# Reshaping a minibinder against the ascorbate-specific EIIA component

The target is the EIIA component of an ascorbate-specific phosphotransferase system from the Terrabacteria group of bacteria.

Target sequence: MLESLIKKSLIRLGVEANNREEAIIKAATPLVEEGMIESRYIDAIIRSMNENGPYFVLLPSVALPHARPEEGALQNALGITCLTQPVVFGSQGNDPVKYIFTLSATNDGQHLESLANLSDLFEEPSFFEMLDKASDPQEVMDYLERNGEED

The site combines a helical stretch, L112 to E123, with loops carrying Y55 to P60 and L64 to R68. Its center is largely hydrophobic, and its rim is polar or charged. The binder has 69 residues and lays its first helix across this surface, with the second alongside.

Starting binder: SEEEAERRRRLRILLLELLLLTILLQIVQGAAGDDADDEEAAAESRALEAEIRREYEETKREYHEVRRQ

A model of the two together, with the target as the first chain:
Amino acid sequence: MLESLIKKSLIRLGVEANNREEAIIKAATPLVEEGMIESRYIDAIIRSMNENGPYFVLLPSVALPHARPEEGALQNALGITCLTQPVVFGSQGNDPVKYIFTLSATNDGQHLESLANLSDLFEEPSFFEMLDKASDPQEVMDYLERNGEED
Amino acid sequence: SEEEAERRRRLRILLLELLLLTILLQIVQGAAGDDADDEEAAAESRALEAEIRREYEETKREYHEVRRQ
Repeated sequence: MLESLIKKSLIRLGVEANNREEAIIKAATPLVEEGMIESRYIDAIIRSMNENGPYFVLLPSVALPHARPEEGALQNALGITCLTQPVVFGSQGNDPVKYIFTLSATNDGQHLESLANLSDLFEEPSFFEMLDKASDPQEVMDYLERNGEED
Repeated sequence: SEEEAERRRRLRILLLELLLLTILLQIVQGAAGDDADDEEAAAESRALEAEIRREYEETKREYHEVRRQ
């Protein structure tokens, strides 16, 4: 049930970033402002990316940055950030990144179903076509309500 | 078509596997950092990490191969 993770306040369209660290900071900041993560969670994502590589760039143009729950996840949430210009993260085969889905998952396994629903959404071309055209976060919420998937 | 539906189903499974592998990788990498003062434990964590990275890269290759079809 993606709608329970996604709020309009966690959606940022038309975001400008010059590099992968700036992109992550801007993508994750709404989650800090809404109390979904602590700011150190952002630091953890960036540290892991610099030390271990950008493994959260999962498919072409799409990144799902996240860190371990004990590094500052406060509530289950998913942020959606669309960049105006794609940014290179250093992923073989998936660069450059245009869409960032910042995941906060607390320390329970109840989100496996949501992850499956997210993978289904990522394989729907109409979702990304909508993201490219949207100018208001409400348009994203409207799409999810119309095309929301049962568990 | 039936072929396209099957292909999309495989892509969804592979993507879910990639996501789960990235989560598992972070868990193991955290354990390695916590074990930095225990050389044997850190080595075991790095070995497990290497295996997970191999599985991740294999799954990523499969994803791109299926996607190109």

All structures and binding effects here are computed, not measured. Each round mutates the working design, the best binder up to that point.

## Round 1

R8->Q/L18->Y/L19->F/L25->I alters four positions on the first helix. R8 hydrogen-bonds to the target's E123 backbone, L18 grazes its L58, L19 contacts its L58, L64 and L115, and L25 its Y55. Against the working design, predicted binding is judged far worse. No reliable pose emerges; two new aromatic rings may crowd the center, but no mutation is isolated.

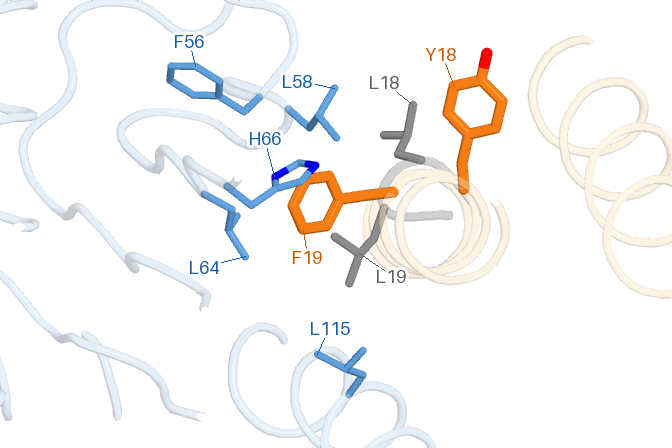
L19->F and L18->Y near target L58, L64 and L115, with old side chains gray, new ones orange and target residues blue. In every panel, a dashed line is a polar contact in that particular model; the text counts only contacts that most of the models share.

## Round 2

In L15->Y/L16->H/L19->I/D34->G, L15 starts against the target's L58, L59, S119 and F122, L16 against its L115 and A116, and L19 between those patches. D34 has no steady partner. In simulations, the variant binds far less favorably and cannot be placed with confidence. Disturbing three packed leucines together may be too much.

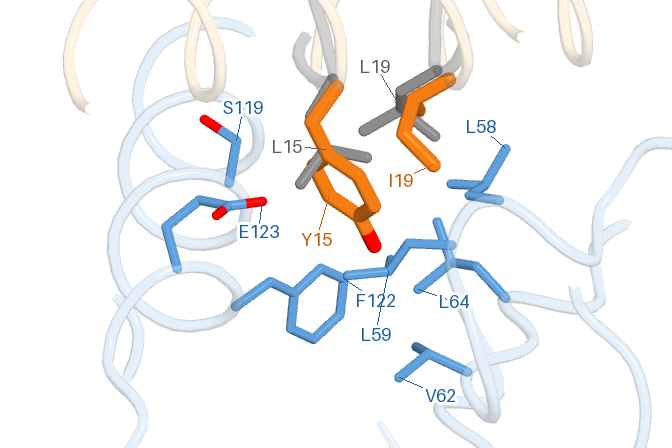
L15->Y and L19->I laid onto the earlier pose, near target L58, L59 and F122.

## Round 3

Consider L11->N/L18->E/L19->R/R53->I. L11 rests on the target's E123, L18 and L19 face its L58, and R53 hydrogen-bonds to its N52 backbone and Y55. Predicted binding worsens sharply, with no dependable pose. Charges on the hydrophobic face and the removal of R53's hydrogen-bonding group are both plausible causes.

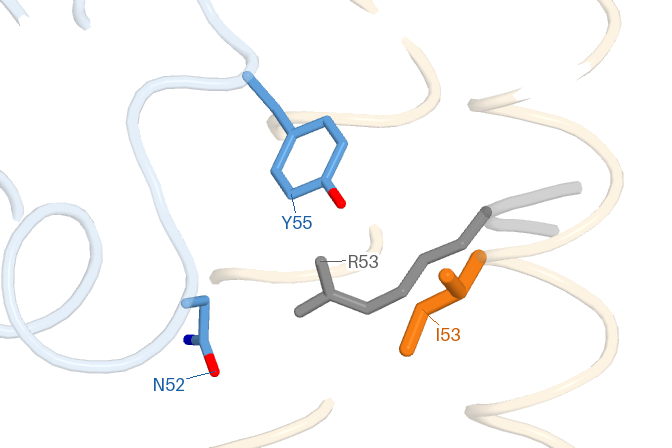
R53->I laid onto the earlier pose, beside target N52 and Y55.

## Round 4

Next comes T22->V, where the threonine leans on the target's Y55. The predicted hold is looser. Valine keeps that contact and adds the target's L58 and H66, while binder L20 loses target L112. The hydroxyl may suit this partly polar spot, but the contacts do not really explain the result.

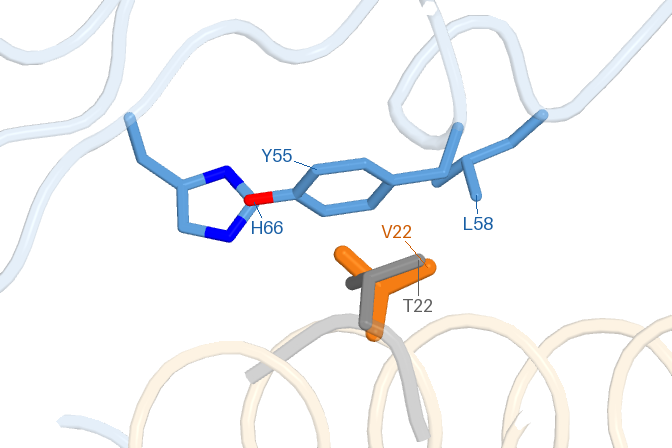
T22->V among target Y55, L58 and H66.

## Round 5

L16->F/I23->R/A31->R enlarges three side chains. L16 covers the target's L115 and A116, I23 brushes its H66 and L115, and A31 has no steady contact. The result is predicted to be a much weaker binder. F16 shifts to target L112, R23 only skims target P69 and H111, and binder L15 loses target F122. The added bulk may unseat the helix.

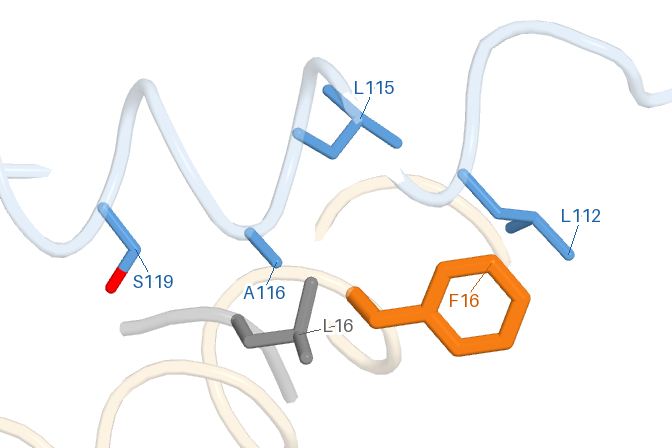
L16->F beside target L112, L115 and A116.

## Round 6

Q26->W replaces a glutamine that hydrogen-bonds to the target's H66 backbone and lies against its H66 and A67. Computed binding is judged far worse, and no convincing pose remains. The rigid indole is probably too large to fit against this loop.

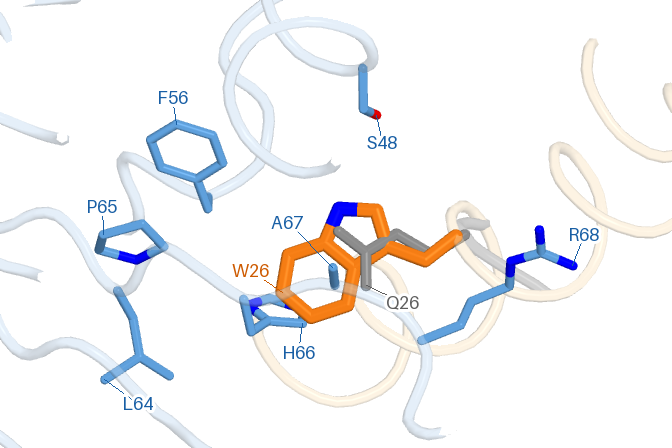
Q26->W laid onto the earlier pose, near target H66, A67 and R68.

## Round 7

L19->A trims the leucine that spans the target's L58, L64 and L115. The modelled variant binds less favorably. Alanine reaches only L115, and binder L15 loses target F122, suggesting that a methyl group leaves this hydrophobic hollow underfilled.

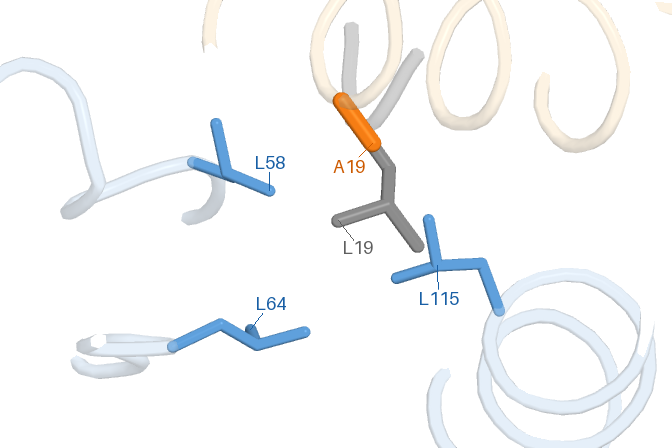
L19->A facing target L58, L64 and L115.

## Round 8

Take R12->H. The arginine lies along the target's D120 and E123 and forms a salt bridge with D120. Predicted binding drops steeply. Histidine hydrogen-bonds to D120 and touches target S119, but the salt bridge and E123 contact are gone. This acidic edge seems to need arginine's reach and positive charge.

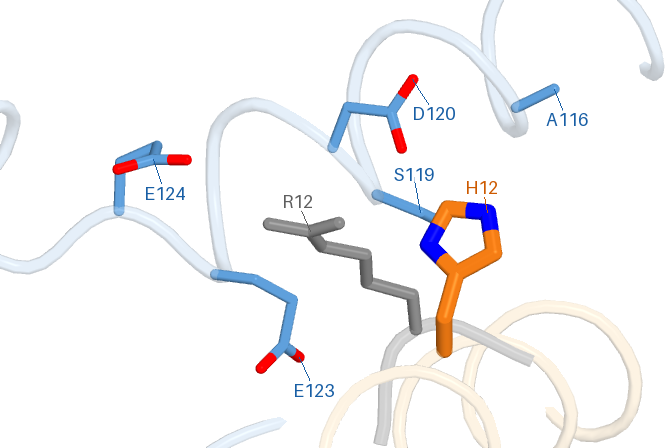
R12->H near target S119, D120 and E123.

## Round 9

With L16->I/L25->A/E57->S, the affected contacts are L16's with target L115 and A116, and L25's with target Y55; E57 has no steady partner. The predicted grip is far looser, with no trustworthy pose. Branching near the backbone at 16 or less cover for Y55 could contribute.

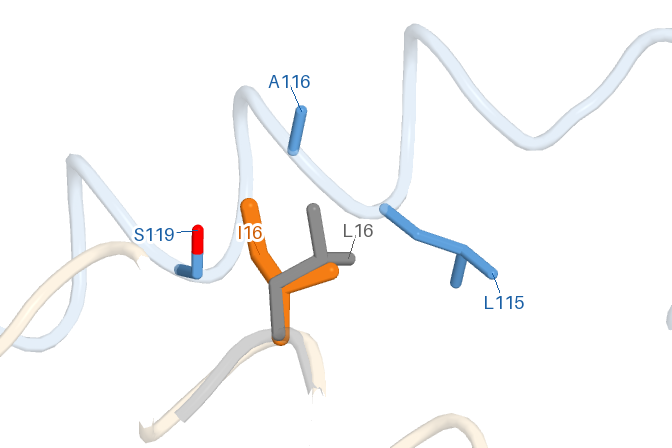
L16->I laid onto the earlier pose, by target L115, A116 and S119.

## Round 10

Q26->T shortens the glutamine that meets the target's H66 and A67. This is predicted to make a much stronger binder, and it becomes the working design. Threonine hydrogen-bonds to target Y55 and H66, keeps A67 and adds R68. Binder L15, L19 and T22 gain contacts too, so a compact polar residue probably lets the whole helix settle better.

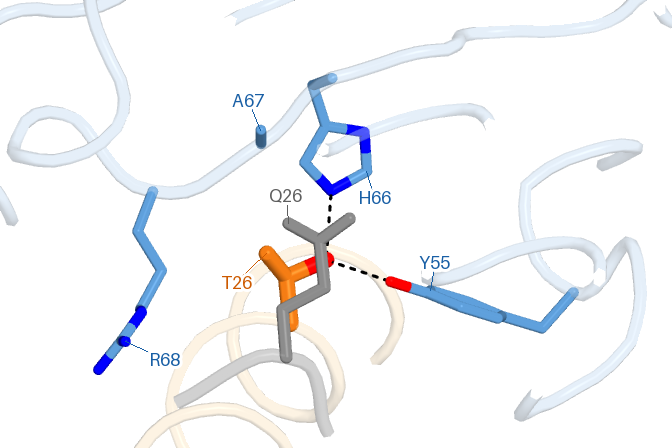
T26, from Q26->T, among target Y55, H66, A67 and R68.

## Round 11

Q29->L replaces a glutamine that now touches and hydrogen-bonds to the target's N52 and Y55. Predicted binding is judged about equivalent, so Q29 stays. Leucine touches both residues without the hydrogen bonds; nonpolar packing may make up the difference.

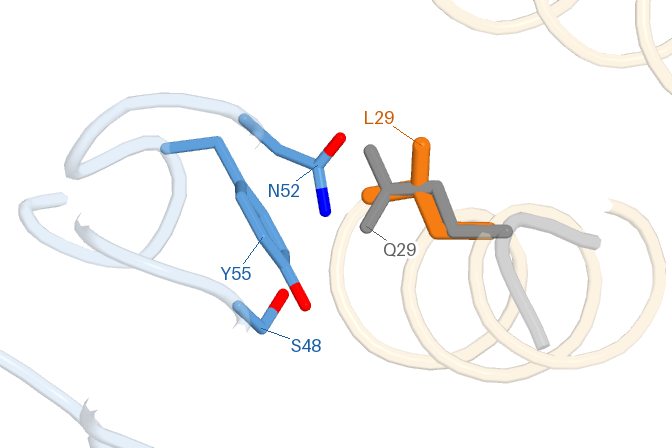
Q29->L beside target S48, N52 and Y55.

## Round 12

L15->Q/R53->K/Y63->F/R67->E involves both helices. L15 contacts the target's L59, S119, F122 and E123, R53 bonds to its N52 backbone, Y63 touches its L59 and bonds to its E123, and R67 rests on its P60. Simulated binding is far less favorable, and the pose becomes uncertain. A polar amide in L15's largely hydrophobic pocket is one suspect among several.

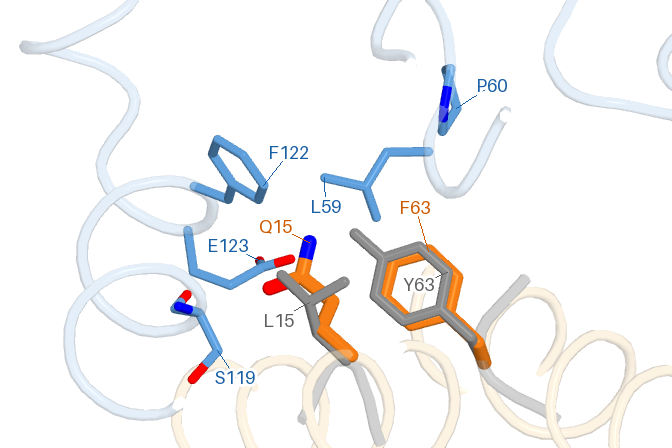
L15->Q and Y63->F laid onto the earlier pose, near target L59, F122 and E123.

## Round 13

Now consider L18->I/G33->E/K60->Q/H64->M. L18 grazes the target's L58, G33 has no steady contact, K60 bonds to its Q92 backbone, and H64 touches its P60 and bonds to its N94. Predicted binding improves, and all four mutations enter the working design.

I18 packs against target L58, Q60 bonds to that residue's backbone, and M64 keeps P60. A better fit along this loop may outweigh E33's unfavorable proximity to target E51 and E71, though the credit cannot be divided.

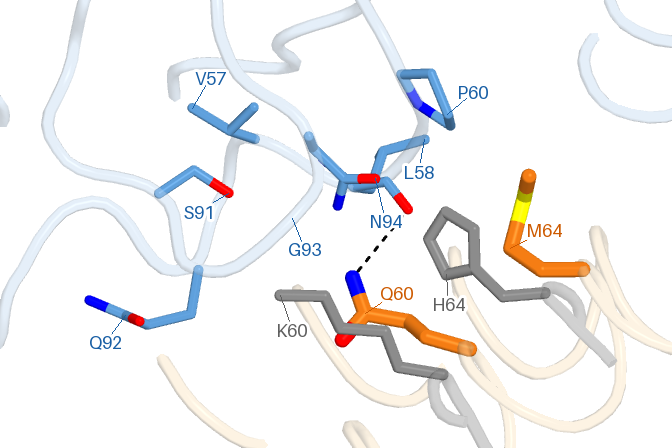
K60->Q and H64->M near target L58, P60, Q92 and N94.

## Round 14

Q29->L returns in the new background, where glutamine still bonds to the target's N52 and Y55. The predicted hold is essentially unchanged, and Q29 stays. Leucine again preserves the packing, so those hydrogen bonds look dispensable.

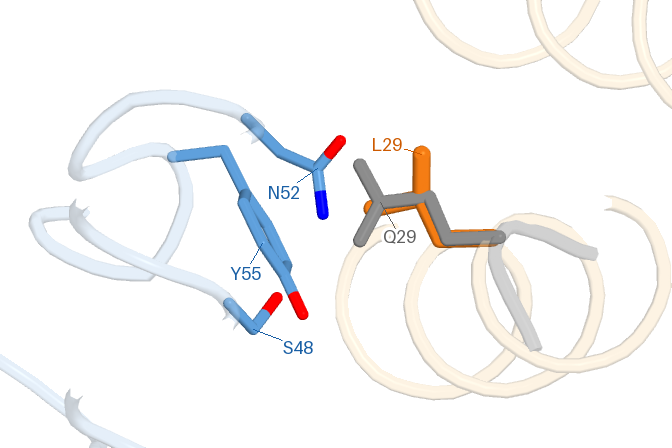
Q29->L with target S48, N52 and Y55.

## Round 15

In L19->I/I23->L/I27->M, L19 starts against the target's L115, L118 and S119, I23 against its L115, and I27 just within reach of its R68. The model gives a roughly equally good binder, which is not adopted. I19 adds target F122, L23 adds H66 and L103, and M27 lies on R68 and P69. Extra contacts evidently need not bring a predicted gain.

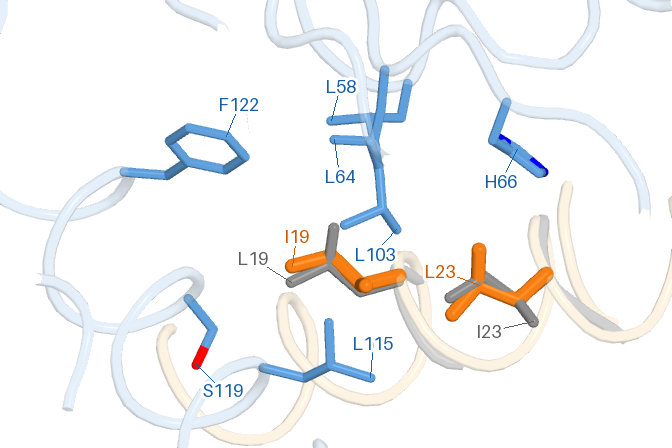
L19->I and I23->L near target H66, L103, L115 and F122.

## Round 16

L19->I/I23->L/T26->L repeats two of those swaps, both at residues touching target L115, and replaces the threonine bonded to target Y55 and H66. Computed binding is judged worse. L26 packs widely and gains a backbone hydrogen bond to target R68, but loses both threonine bonds. Since the other two swaps were tolerated in round 15, T26->L is the likeliest cause.

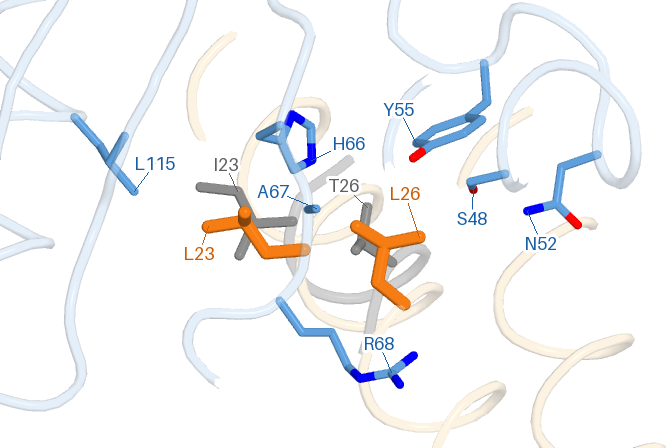
T26->L and I23->L near target Y55, H66, R68 and L115.

## Round 17

Q29->V/G30->S/A31->S/R53->P comes next. Q29 bonds to the target's N52 and Y55, G30's backbone bonds to its R68, A31 skims that arginine, and R53 bonds to its N52 backbone. The simulated variant binds far less favorably. V29 and S30 keep their partners, but P53 has none, and binder D34 loses a salt bridge to target R68. Proline may also distort the second helix.

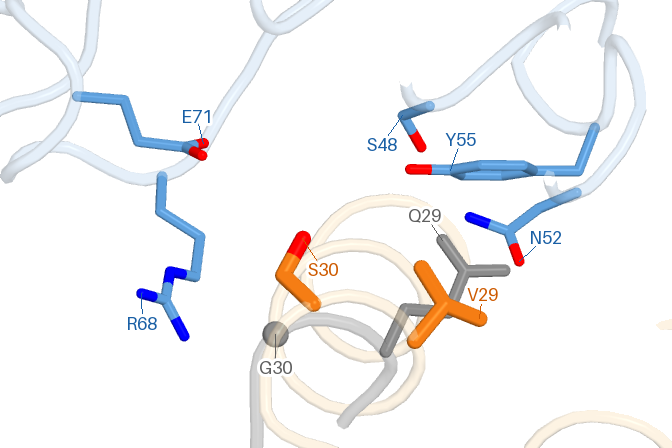
Q29->V and G30->S near target N52, Y55 and R68.

## Round 18

Take I18->V/Q29->L/Y56->I. I18 sits on the target's L58, Q29 meets its N52 and Y55, and Y56 lies against Y55 and bonds to its backbone. Predicted binding barely moves, and the working design stands. V18 and L29 keep their packing, while I56 loses touch. New contacts from binder L19 and T22 may compensate.

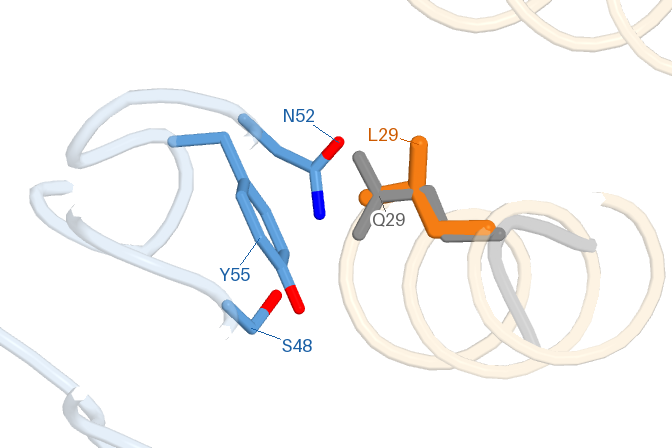
Q29->L next to target S48, N52 and Y55.

## Round 19

In L15->I/Q29->L/D35->N, L15 starts against the target's L59, S119 and F122, Q29 bonds to its N52 and Y55, and D35 has no steady partner. The predicted hold is tighter, and all three mutations are kept.

I15 adds target E123, with which binder R8 and R12 now form salt bridges, although binder Y63 lets go of it. L29 retains its packing and N35 remains unpaired. Q29->L was neutral alone, so a better fit at 15 is a plausible explanation, but removing D35's charge could also contribute.

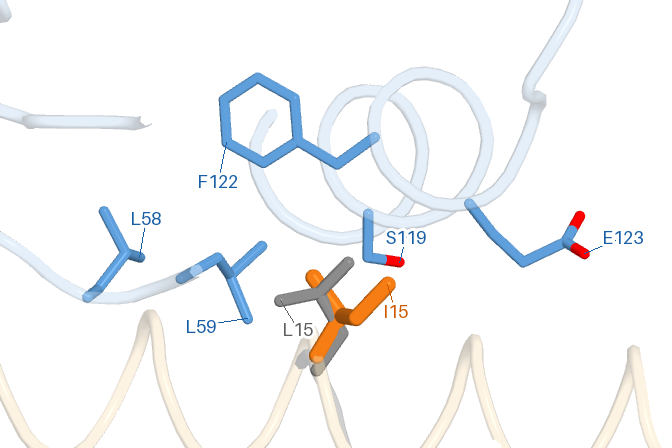
L15->I among target L58, L59, S119, F122 and E123.

## What the predictions favor

The best design combines the mutations of rounds 10, 13 and 19. It has a confidently modelled interface and is predicted to bind far better than the starting design.

Final binder: SEEEAERRRRLRILILEILLLTILLTIVLGAAEDNADDEEAAAESRALEAEIRREYEETQREYMEVRRQ

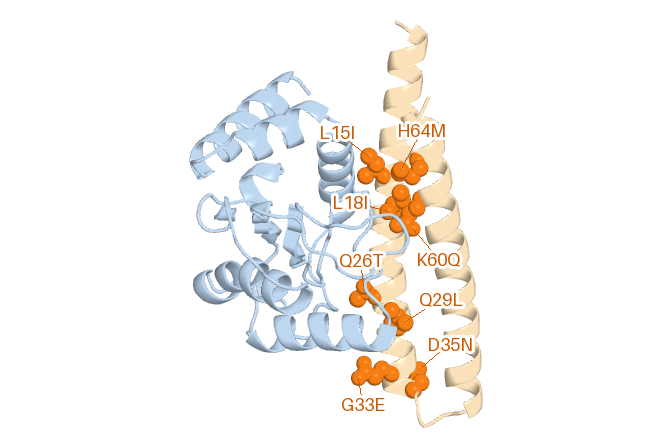
The final complex, with the target pale blue, the binder pale orange and side chains that differ from the start as orange spheres.

The predictions favor medium-sized aliphatic side chains at binder positions 15, 16, 18, 19 and 23, covering the target's L58, L59, L115 and F122. Alanine at 19 is too small, and every variant placing aromatic or charged residues along this stripe fares badly, though always with other mutations present.

At the target's Y55 and H66, small polar residues are preferred. Threonine at binder position 26 gives the clearest single predicted gain, and threonine beats valine at 22. Nearby, position 29 accepts glutamine or leucine.

At the acidic edge, the models favor binder R12 facing target D120 and E123, joined by R8 in the final design. The second helix supports the interface through hydrogen bonds from R53 and Q60 to the target's backbone and through M64 on target P60. Avoid bulk at 26, histidine at 12 and probably proline at 53, and do not assume that more contacts mean tighter predicted binding.